The target is a Rap1a immunity protein domain-containing protein from Hyphomicrobiales, possibly one domain of it.

Target sequence: MARALALVLVLLFAAKPHDAHANARKLAGQCQLLLQGKHGSGENIRIPFTKPALTCWGYMQAVQDFAALADENGQRLLGICPPDRATMLDMVQAFVRYADAQGEKLADNAALATTQALQAAYPCLPVARKL

Starting minibinder: DPDDEDAADRKLSAEELRELAFAFLDAFMEPDEDNDANAEVEEAAEAALGIRGGGFELYRNDDDPDESDEDLLRILYLAYLARQFAERLKEAQQ

The predicted pose of the binder on its target:
Amino acid sequence: MARALALVLVLLFAAKPHDAHANARKLAGQCQLLLQGKHGSGENIRIPFTKPALTCWGYMQAVQDFAALADENGQRLLGICPPDRATMLDMVQAFVRYADAQGEKLADNAALATTQALQAAYPCLPVARKL
Amino acid sequence: DPDDEDAADRKLSAEELRELAFAFLDAFMEPDEDNDANAEVEEAAEAALGIRGGGFELYRNDDDPDESDEDLLRILYLAYLARQFAERLKEAQQ
Repeated sequence: MARALALVLVLLFAAKPHDAHANARKLAGQCQLLLQGKHGSGENIRIPFTKPALTCWGYMQAVQDFAALADENGQRLLGICPPDRATMLDMVQAFVRYADAQGEKLADNAALATTQALQAAYPCLPVARKL
Repeated sequence: DPDDEDAADRKLSAEELRELAFAFLDAFMEPDEDNDANAEVEEAAEAALGIRGGGFELYRNDDDPDESDEDLLRILYLAYLARQFAERLKEAQQ
């Protein structure tokens, strides 16, 4: 019998259009708007309560949460290994810089583009080479 | 006994976990078209706001567009769901 957790997750995803996600450039623009806002200088980062800024912040936080997932061997599922000191604004900035550098070559899908950006900025350490 | 654990509790492979994470991220950027799902959004958004209070502050400028609070709360709810989903996947692995 399937677990109740799996059933709930299927219901959450079953309503989504799955092939219409050409939204990476839109997200990059939203993240540029977040970066142009006030950041504050204290321990708490200030986030504008607007649709673009919250979309960027929430999306990139979800990417960070999923980036923490690892398999049984400790290998990160998304191949993203940020240092402990990396902040959410650092990750947002890495994505915007990556999107600018890619230009028209940026992947259309936001999940792929953000993952590729963070893989490039925060690659996982390679295993030791065999001699 | 080989049958005790197999039929009810299959571990998700690394590939399946990655696909679910990507599917969630794809859904994050799209409007919720299911009206029944909207009935639960306000309760979950209040929980997400309580969780999201640590480490950041939300602010408005007078010049900001007049956006619906429902749209903004929906975005926070999706971020809360992503964290809950990531937590459940970690529990299922161990």

Every structure and every effect on binding below is computed by a prediction model rather than measured.

## Round 1: Leu58

Q: Leu58, on the binder's strand, rests against target Ile47 and Phe49. What does Leu58Glu do?

A: It is predicted to impair binding, and the model cannot place the binder with confidence. A charged carboxylate is probably a poor partner for these nonpolar side chains.

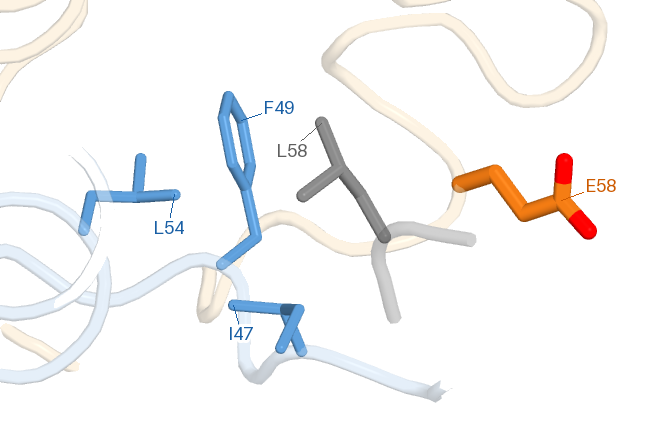
Leu58Glu laid onto the earlier pose near Ile47, Phe49 and Leu54, with the old side chain gray, the new one orange and target residues blue. Here and below, any dashes link polar atoms that lie close in one sampled model; only those that persist from model to model count as bonds in the text.

## Round 2: Arg60

Q: Binder Arg60, in the loop after the strand, also touches target Phe49. How does Arg60Glu fare?

A: It ranks about level with the running best and is not kept. Glutamate still touches Phe49, so the sign of the charge seems unimportant here.

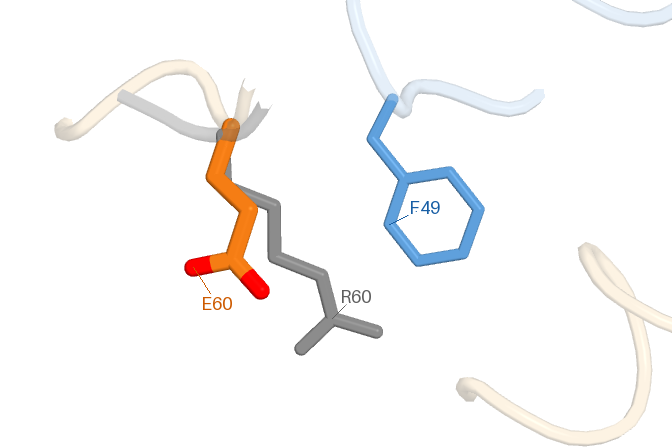
Arg60Glu beside target Phe49.

## Round 3: Ala21

Q: Ala21, in the binder's second helix, meets target Phe66. What follows from Ala21Ile?

A: The replacement is predicted to improve binding and enters the running best. Isoleucine keeps the contact, and binder Arg18 gains a hydrogen bond to the backbone of target Leu77. The larger nonpolar side chain probably fills the space beside Phe66 better.

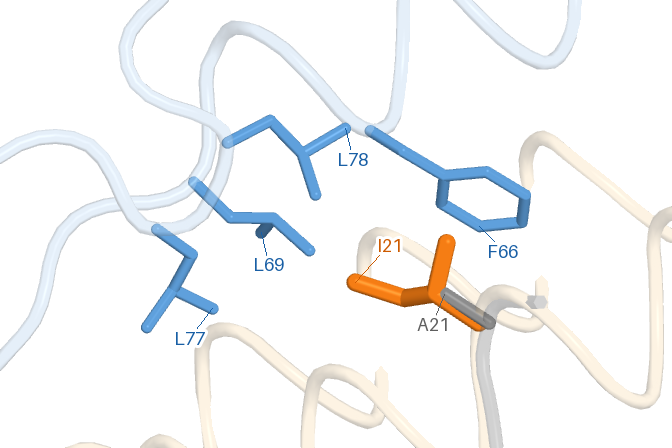
Ala21Ile with target Phe66, Leu69, Leu77 and Leu78.

## Round 4: Leu25 and Met29

Q: Further along that helix, Leu25 contacts target Tyr59, Val63, Phe66 and Ala111, while Met29 reaches target Asn23, Leu27 and Tyr59. What about Leu25Ile with Met29Lys?

A: The pair ranks far lower. Neither new residue holds a steady contact. Isoleucine's branch near the backbone may fit poorly, or lysine's charge may be unwelcome in this largely nonpolar patch; the round cannot separate the two.

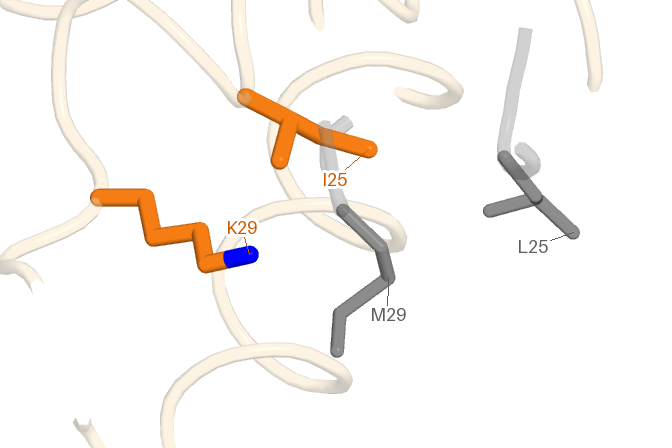
Leu25Ile and Met29Lys, with the old binder laid onto the new pose.

## Round 5: Phe56 and Glu57

Q: On the binder's strand, Phe56 lies against target Ile45, Ile47 and Trp57. Glu57 touches target Asn44 and forms backbone hydrogen bonds with Ile45 and Ile47. What do Phe56Arg and Glu57Leu do?

A: They are predicted to destabilize the complex. The binder shifts, both positions lose their contacts, and the neighboring strand pairing loosens. Backbone bonds plausibly depend on suitable side chains holding the strand in place.

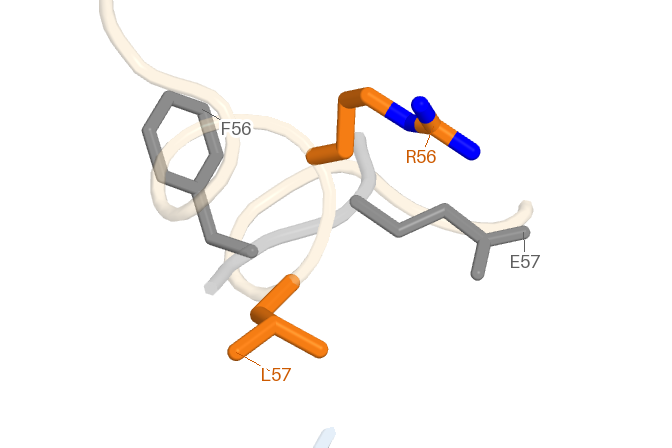
Phe56Arg and Glu57Leu, with the old binder laid onto the new pose.

## Round 6: Asp26, Phe28, Leu81 and Gln84

Q: Binder Asp26 touches target His21 and hydrogen-bonds to Asn109, and binder Phe28 covers target Gly58 and Tyr59. Leu81 and Gln84, in the fourth helix, have no steady partner. How do Asp26Glu, Phe28Lys, Leu81Tyr and Gln84Met fare?

A: The calculation disfavors them. Glu26 preserves its contacts and Tyr81 and Met84 make none, while Lys28 merely grazes target Ala20. Losing the aromatic ring is the likeliest cause, though it is not tested alone.

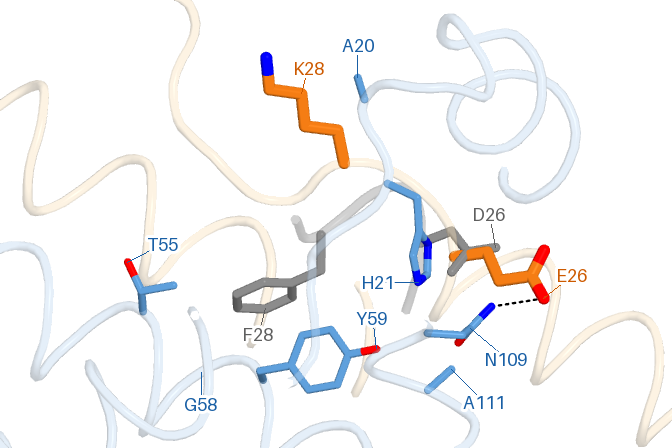
Asp26Glu and Phe28Lys with target Ala20, His21, Gly58, Tyr59 and Asn109.

## Round 7: Tyr59

Q: The binder's own Tyr59, on its strand, contacts target Lys38, Arg46, Ile47 and Pro48. It hydrogen-bonds to the Lys38 backbone and pairs its own backbone with Ile47 and Phe49. What does Tyr59Asp do?

A: It is predicted to diminish binding. Aspartate makes no lasting contact, and strand pairing with target Ile45 is lost too. Despite the basic residues nearby, a short acid apparently cannot replace the broad ring.

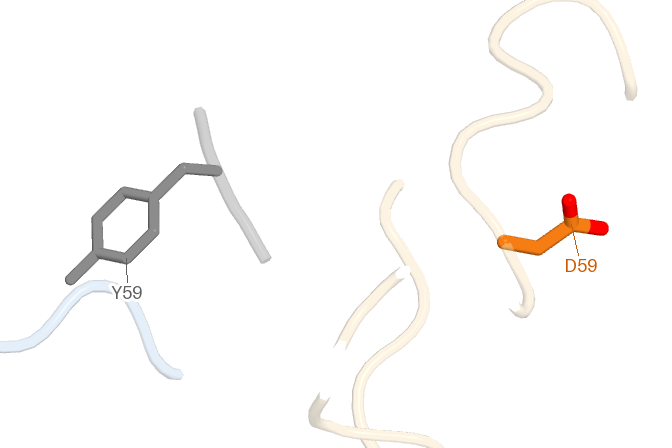
Tyr59Asp, with the old binder laid onto the new pose.

## Round 8: Tyr59 again

Q: With binder Tyr59 still spanning target Lys38, Arg46, Ile47 and Pro48, what happens with Tyr59Glu?

A: This also ranks lower. Glutamate retains the backbone pairing and touches Arg46, but gives up Lys38 and Pro48. Both results suggest that tyrosine's surface and reach matter more than a negative charge.

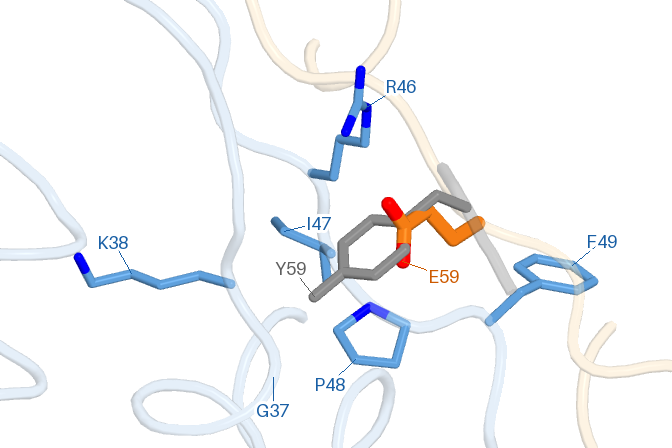
Tyr59Glu with target Lys38, Arg46, Ile47, Pro48 and Phe49.

## Round 9: Arg60 again

Q: Binder Arg60 still leans on target Phe49. What is the effect of Arg60Pro?

A: Binding is predicted to be impaired. Proline only brushes Phe49, and binder Glu67 loses target Lys51. Since glutamate is tolerated here, proline's rigid backbone or short reach is a likelier cause than the lost positive charge.

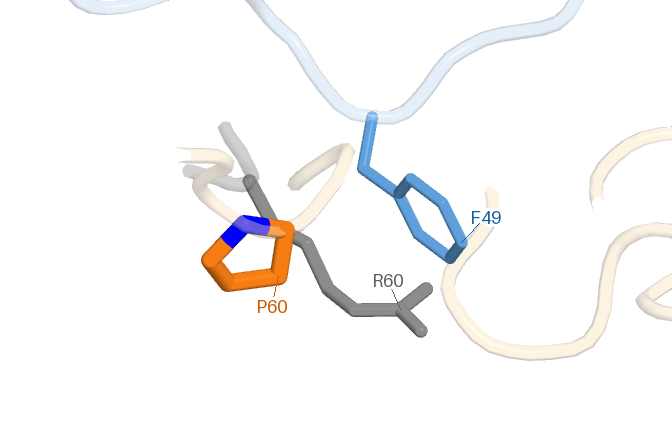
Arg60Pro beside target Phe49.

## Round 10: Ala14

Q: Ala14, early in the binder's second helix, only grazes target Leu77. How does Ala14Leu compare?

A: It ranks below the running best. Leucine does settle against Leu77, while binder Asp26 loses target His21 and binder Glu57 gains a salt bridge to target Arg46. These contacts do not clearly explain the result.

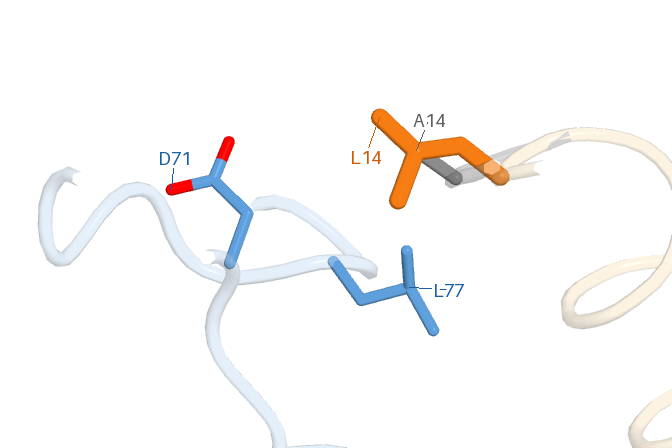
Ala14Leu with target Asp71 and Leu77.

## Round 11: Leu17

Q: A turn further on, binder Leu17 sits against target Leu77. What does Leu17His do?

A: It is disfavored by the calculation. Histidine keeps the contact, so the cause is uncertain, but its polar ring may suit a leucine partner less well.

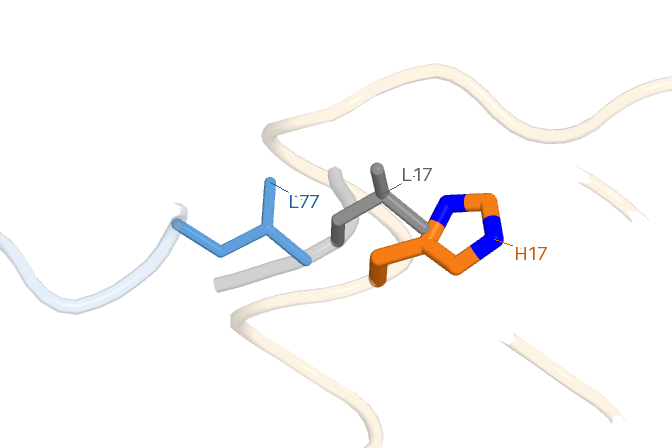
Leu17His beside target Leu77.

## Round 12: Arg60, Leu72, Ile75 and Ala82

Q: Binder Arg60 touches target Phe49. In the fourth helix, Leu72 meets target Phe49, Thr50, Lys51 and Leu54, Ile75 meets Lys51 and Leu54, and Ala82 faces Ala62. What about Arg60Lys, Leu72Met, Ile75Phe and Ala82Gln?

A: Together they are predicted to destabilize the complex greatly, and no reliable binding arrangement emerges. The bulkier Phe75 and Gln82 may crowd the target's helix, but no single replacement can be blamed.

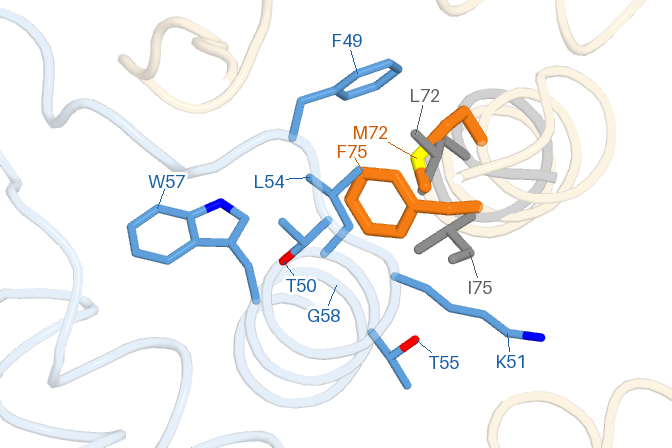
Leu72Met and Ile75Phe with target Phe49, Thr50, Lys51, Leu54 and Thr55.

## Round 13: Lys11, Leu17, Arg18 and Glu57

Q: Binder Lys11, in a loop, forms a salt bridge with target Glu72. Leu17 touches target Leu77, Arg18 contacts Leu77 and Leu78, and Glu57 pairs with the target's strand beside Asn44. How do Lys11Ser, Leu17Val, Arg18Phe and Glu57Gln fare?

A: The set ranks lower. Val17 and Phe18 keep their nonpolar contacts, and Gln57 keeps its pairing while touching target Arg46. However, the salt bridge and Arg18's hydrogen bond disappear, and binder Tyr59 lets go of target Lys38. These losses may add up.

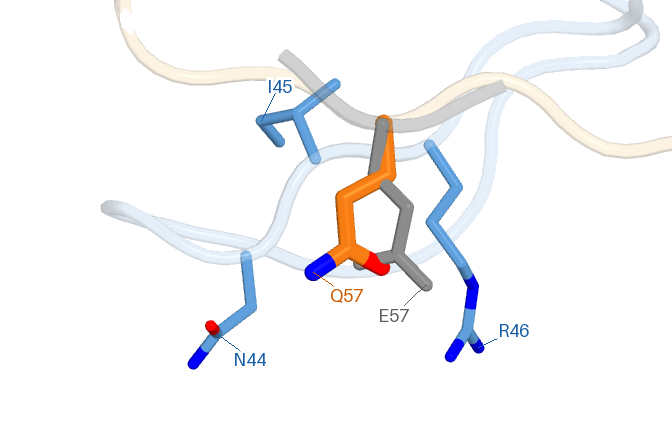
Glu57Gln with target Asn44, Ile45 and Arg46.

## Round 14: Glu30, Ala86, Lys90 and Gln93

Q: Binder Glu30, in a loop, skims target His21. In the fourth helix, Ala86 meets target Asp65 and Phe66, Lys90 touches Leu69, and Gln93 hydrogen-bonds to the Ala70 backbone. What do Glu30Met, Ala86Leu, Lys90Gln and Gln93Asn do?

A: They are predicted to diminish binding. Met30 contacts His21 and Gln90 keeps Leu69, but Leu86 trades Phe66 for Leu69 and Asn93 loses its bond. Extra bulk at 86 or shorter reach at 93 could be responsible.

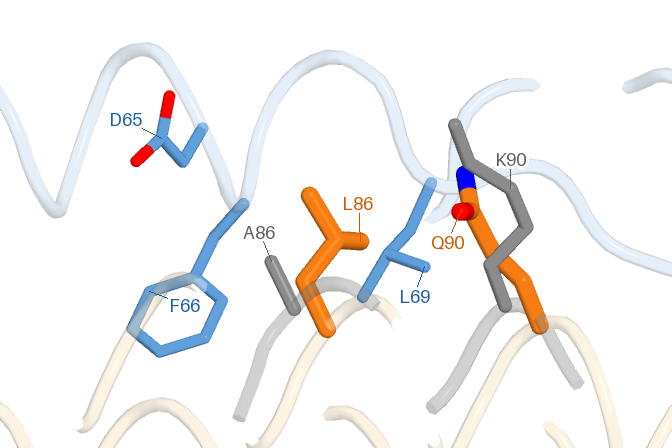
Ala86Leu and Lys90Gln with target Asp65, Phe66 and Leu69.

## Round 15: Phe24, Glu57, Leu58 and Gln93

Q: Binder Phe24 lies on target Phe66, Glu57 and Leu58 line the target's strand around Ile47, and Gln93 bonds to target Ala70. What follows from Phe24Val, Glu57Arg, Leu58Glu and Gln93His?

A: The calculation strongly disfavors them. The binder shifts and both strand residues disengage. Val24 still reaches Phe66, while His93 only skims Ala70. Leu58Glu ranks lower even alone, so it probably contributes.

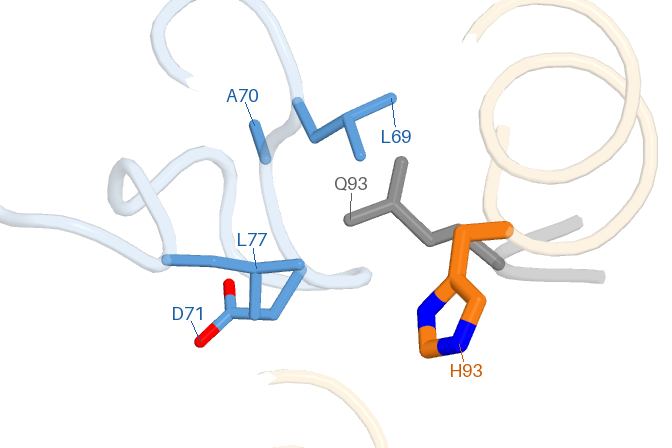
Gln93His with target Leu69, Ala70, Asp71 and Leu77.

## Round 16: Leu72 and Leu73

Q: Binder Leu72 nestles among target Phe49, Thr50, Lys51 and Leu54, while Leu73 has no steady partner. What happens with Leu72Asn and Leu73Tyr?

A: They are predicted to boost binding, and both join the running best. Asn72 hydrogen-bonds to the backbone of Phe49 and Lys51 while still touching Leu54, and Tyr73 reaches Phe49. An amide can satisfy backbone groups that leucine cannot, and the ring adds aromatic contact; either or both may explain the gain.

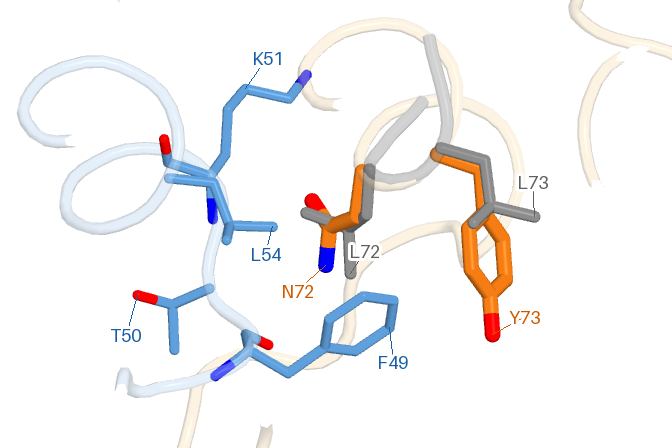
Leu72Asn and Leu73Tyr with target Phe49, Thr50, Lys51 and Leu54.

## Round 17: Met29, Phe56, Ala79 and Lys90

Q: Binder Met29 now touches target Ala22, Leu27 and Tyr59, and Phe56 touches Ile45 and Ile47. Ala79, in the fourth helix, faces target Gly58, and Lys90 meets Leu69. How do Met29Leu, Phe56Tyr, Ala79Met and Lys90Gln fare?

A: They rank higher, and all are carried forward. Leu29 contacts target Asn23 and Tyr59, Tyr56 contacts Ile47 and Trp57, and Met79 and Gln90 keep the same partners. Methionine may fill the room that glycine leaves, but the credit belongs to the set.

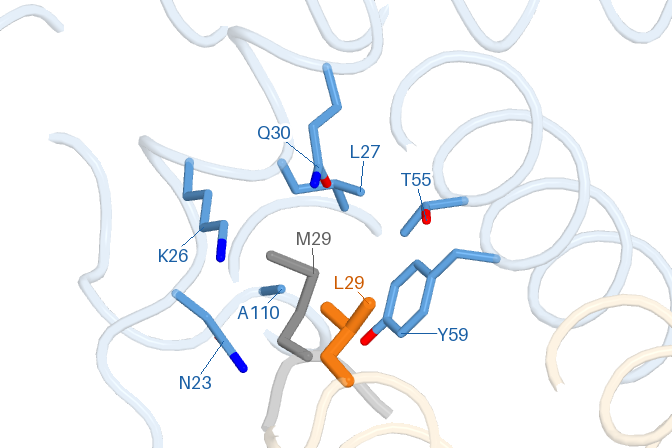
Met29Leu with target Asn23, Leu27, Thr55 and Tyr59.

## Round 18: Asp26, Glu67, Phe85 and Leu89

Q: Binder Asp26 engages target His21 and Asn109, and loop residue Glu67 bonds to the Lys51 backbone. In the fourth helix, Phe85 touches target Phe66 and Leu89 touches Leu69. What about Asp26Val, Glu67Asp, Phe85Tyr and Leu89Ile?

A: Predicted binding is essentially unchanged, and the running best stays. Val26 and Asp67 lose the hydrogen bonds, while Tyr85 and Ile89 keep their partners. Those bonds may matter little, unless the other replacements compensate.

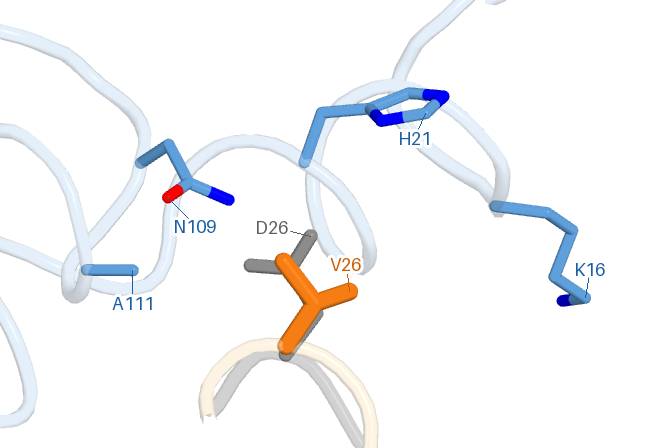
Asp26Val with target Lys16, His21, Asn109 and Ala111.

## Round 19: Leu17, Leu29, Asp71 and Ile75

Q: Binder Leu17 touches target Leu77, and Leu29 touches Asn23 and Tyr59. Asp71, in the fourth helix, forms a salt bridge with target Lys51, and Ile75 rests on Leu54 and Thr55. What do Leu17Trp, Leu29Ile, Asp71Glu and Ile75Lys do?

A: They are predicted to impair binding severely, leaving the binder's placement uncertain. Lys75 would bring positive charge against Leu54 and near Lys51, and Trp17 adds considerable bulk, but neither is isolated as the cause.

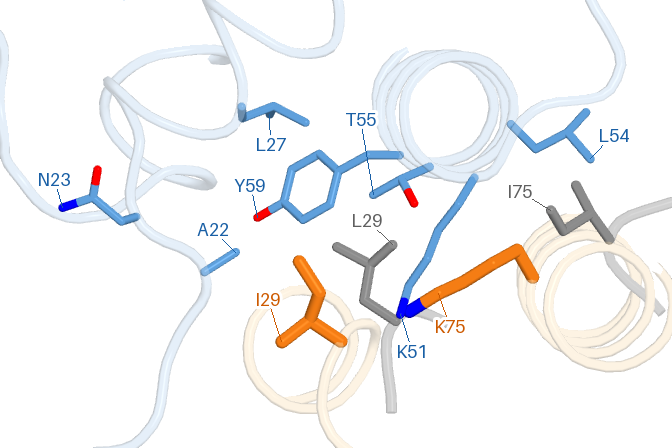
Leu29Ile and Ile75Lys with target Asn23, Lys51, Leu54, Thr55 and Tyr59.

## What the predictions favor

The overall best comes from round 17 and ranks far higher than the start, with a confidently predicted interface. It carries Ala21Ile, Met29Leu, Phe56Tyr, Leu72Asn, Leu73Tyr, Ala79Met and Lys90Gln.

Final sequence: DPDDEDAADRKLSAEELRELIFAFLDAFLEPDEDNDANAEVEEAAEAALGIRGGGYELYRNDDDPDESDEDNYRILYLMYLARQFAERLQEAQQ

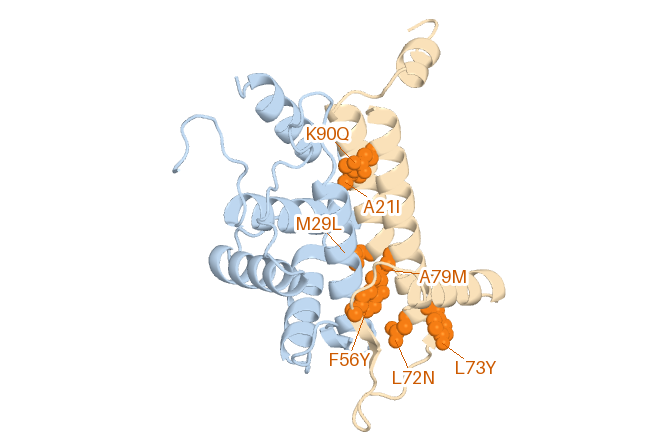
The final complex, with the target pale blue, the binder pale orange and side chains that differ from the start as orange spheres.

Against the target's helical face around Tyr59 and Phe66, and nearby Leu77, the predictions favor nonpolar binder residues: Leu17, Ile21, Phe24, Leu25, Phe28 and Leu29. Along the target's strand, they favor backbone pairing supported by an aromatic at binder position 56, leucine at 58 and tyrosine at 59.

Around target Phe49 to Gly58, the favored combination is binder Asn72 for backbone hydrogen bonds, with Tyr73, Ile75 and Met79 for nonpolar contact. Binder Lys11, Glu57, Asp71 and Arg83 supply salt bridges whose individual worth is untested.

The calculation disfavors acids at binder positions 58 and 59, proline at 60, histidine at 17 and leucine at 14. On weaker evidence from grouped replacements, it also argues against positive charge at 28, 29, 56 and 75, and extra bulk at 75, 82 and 86.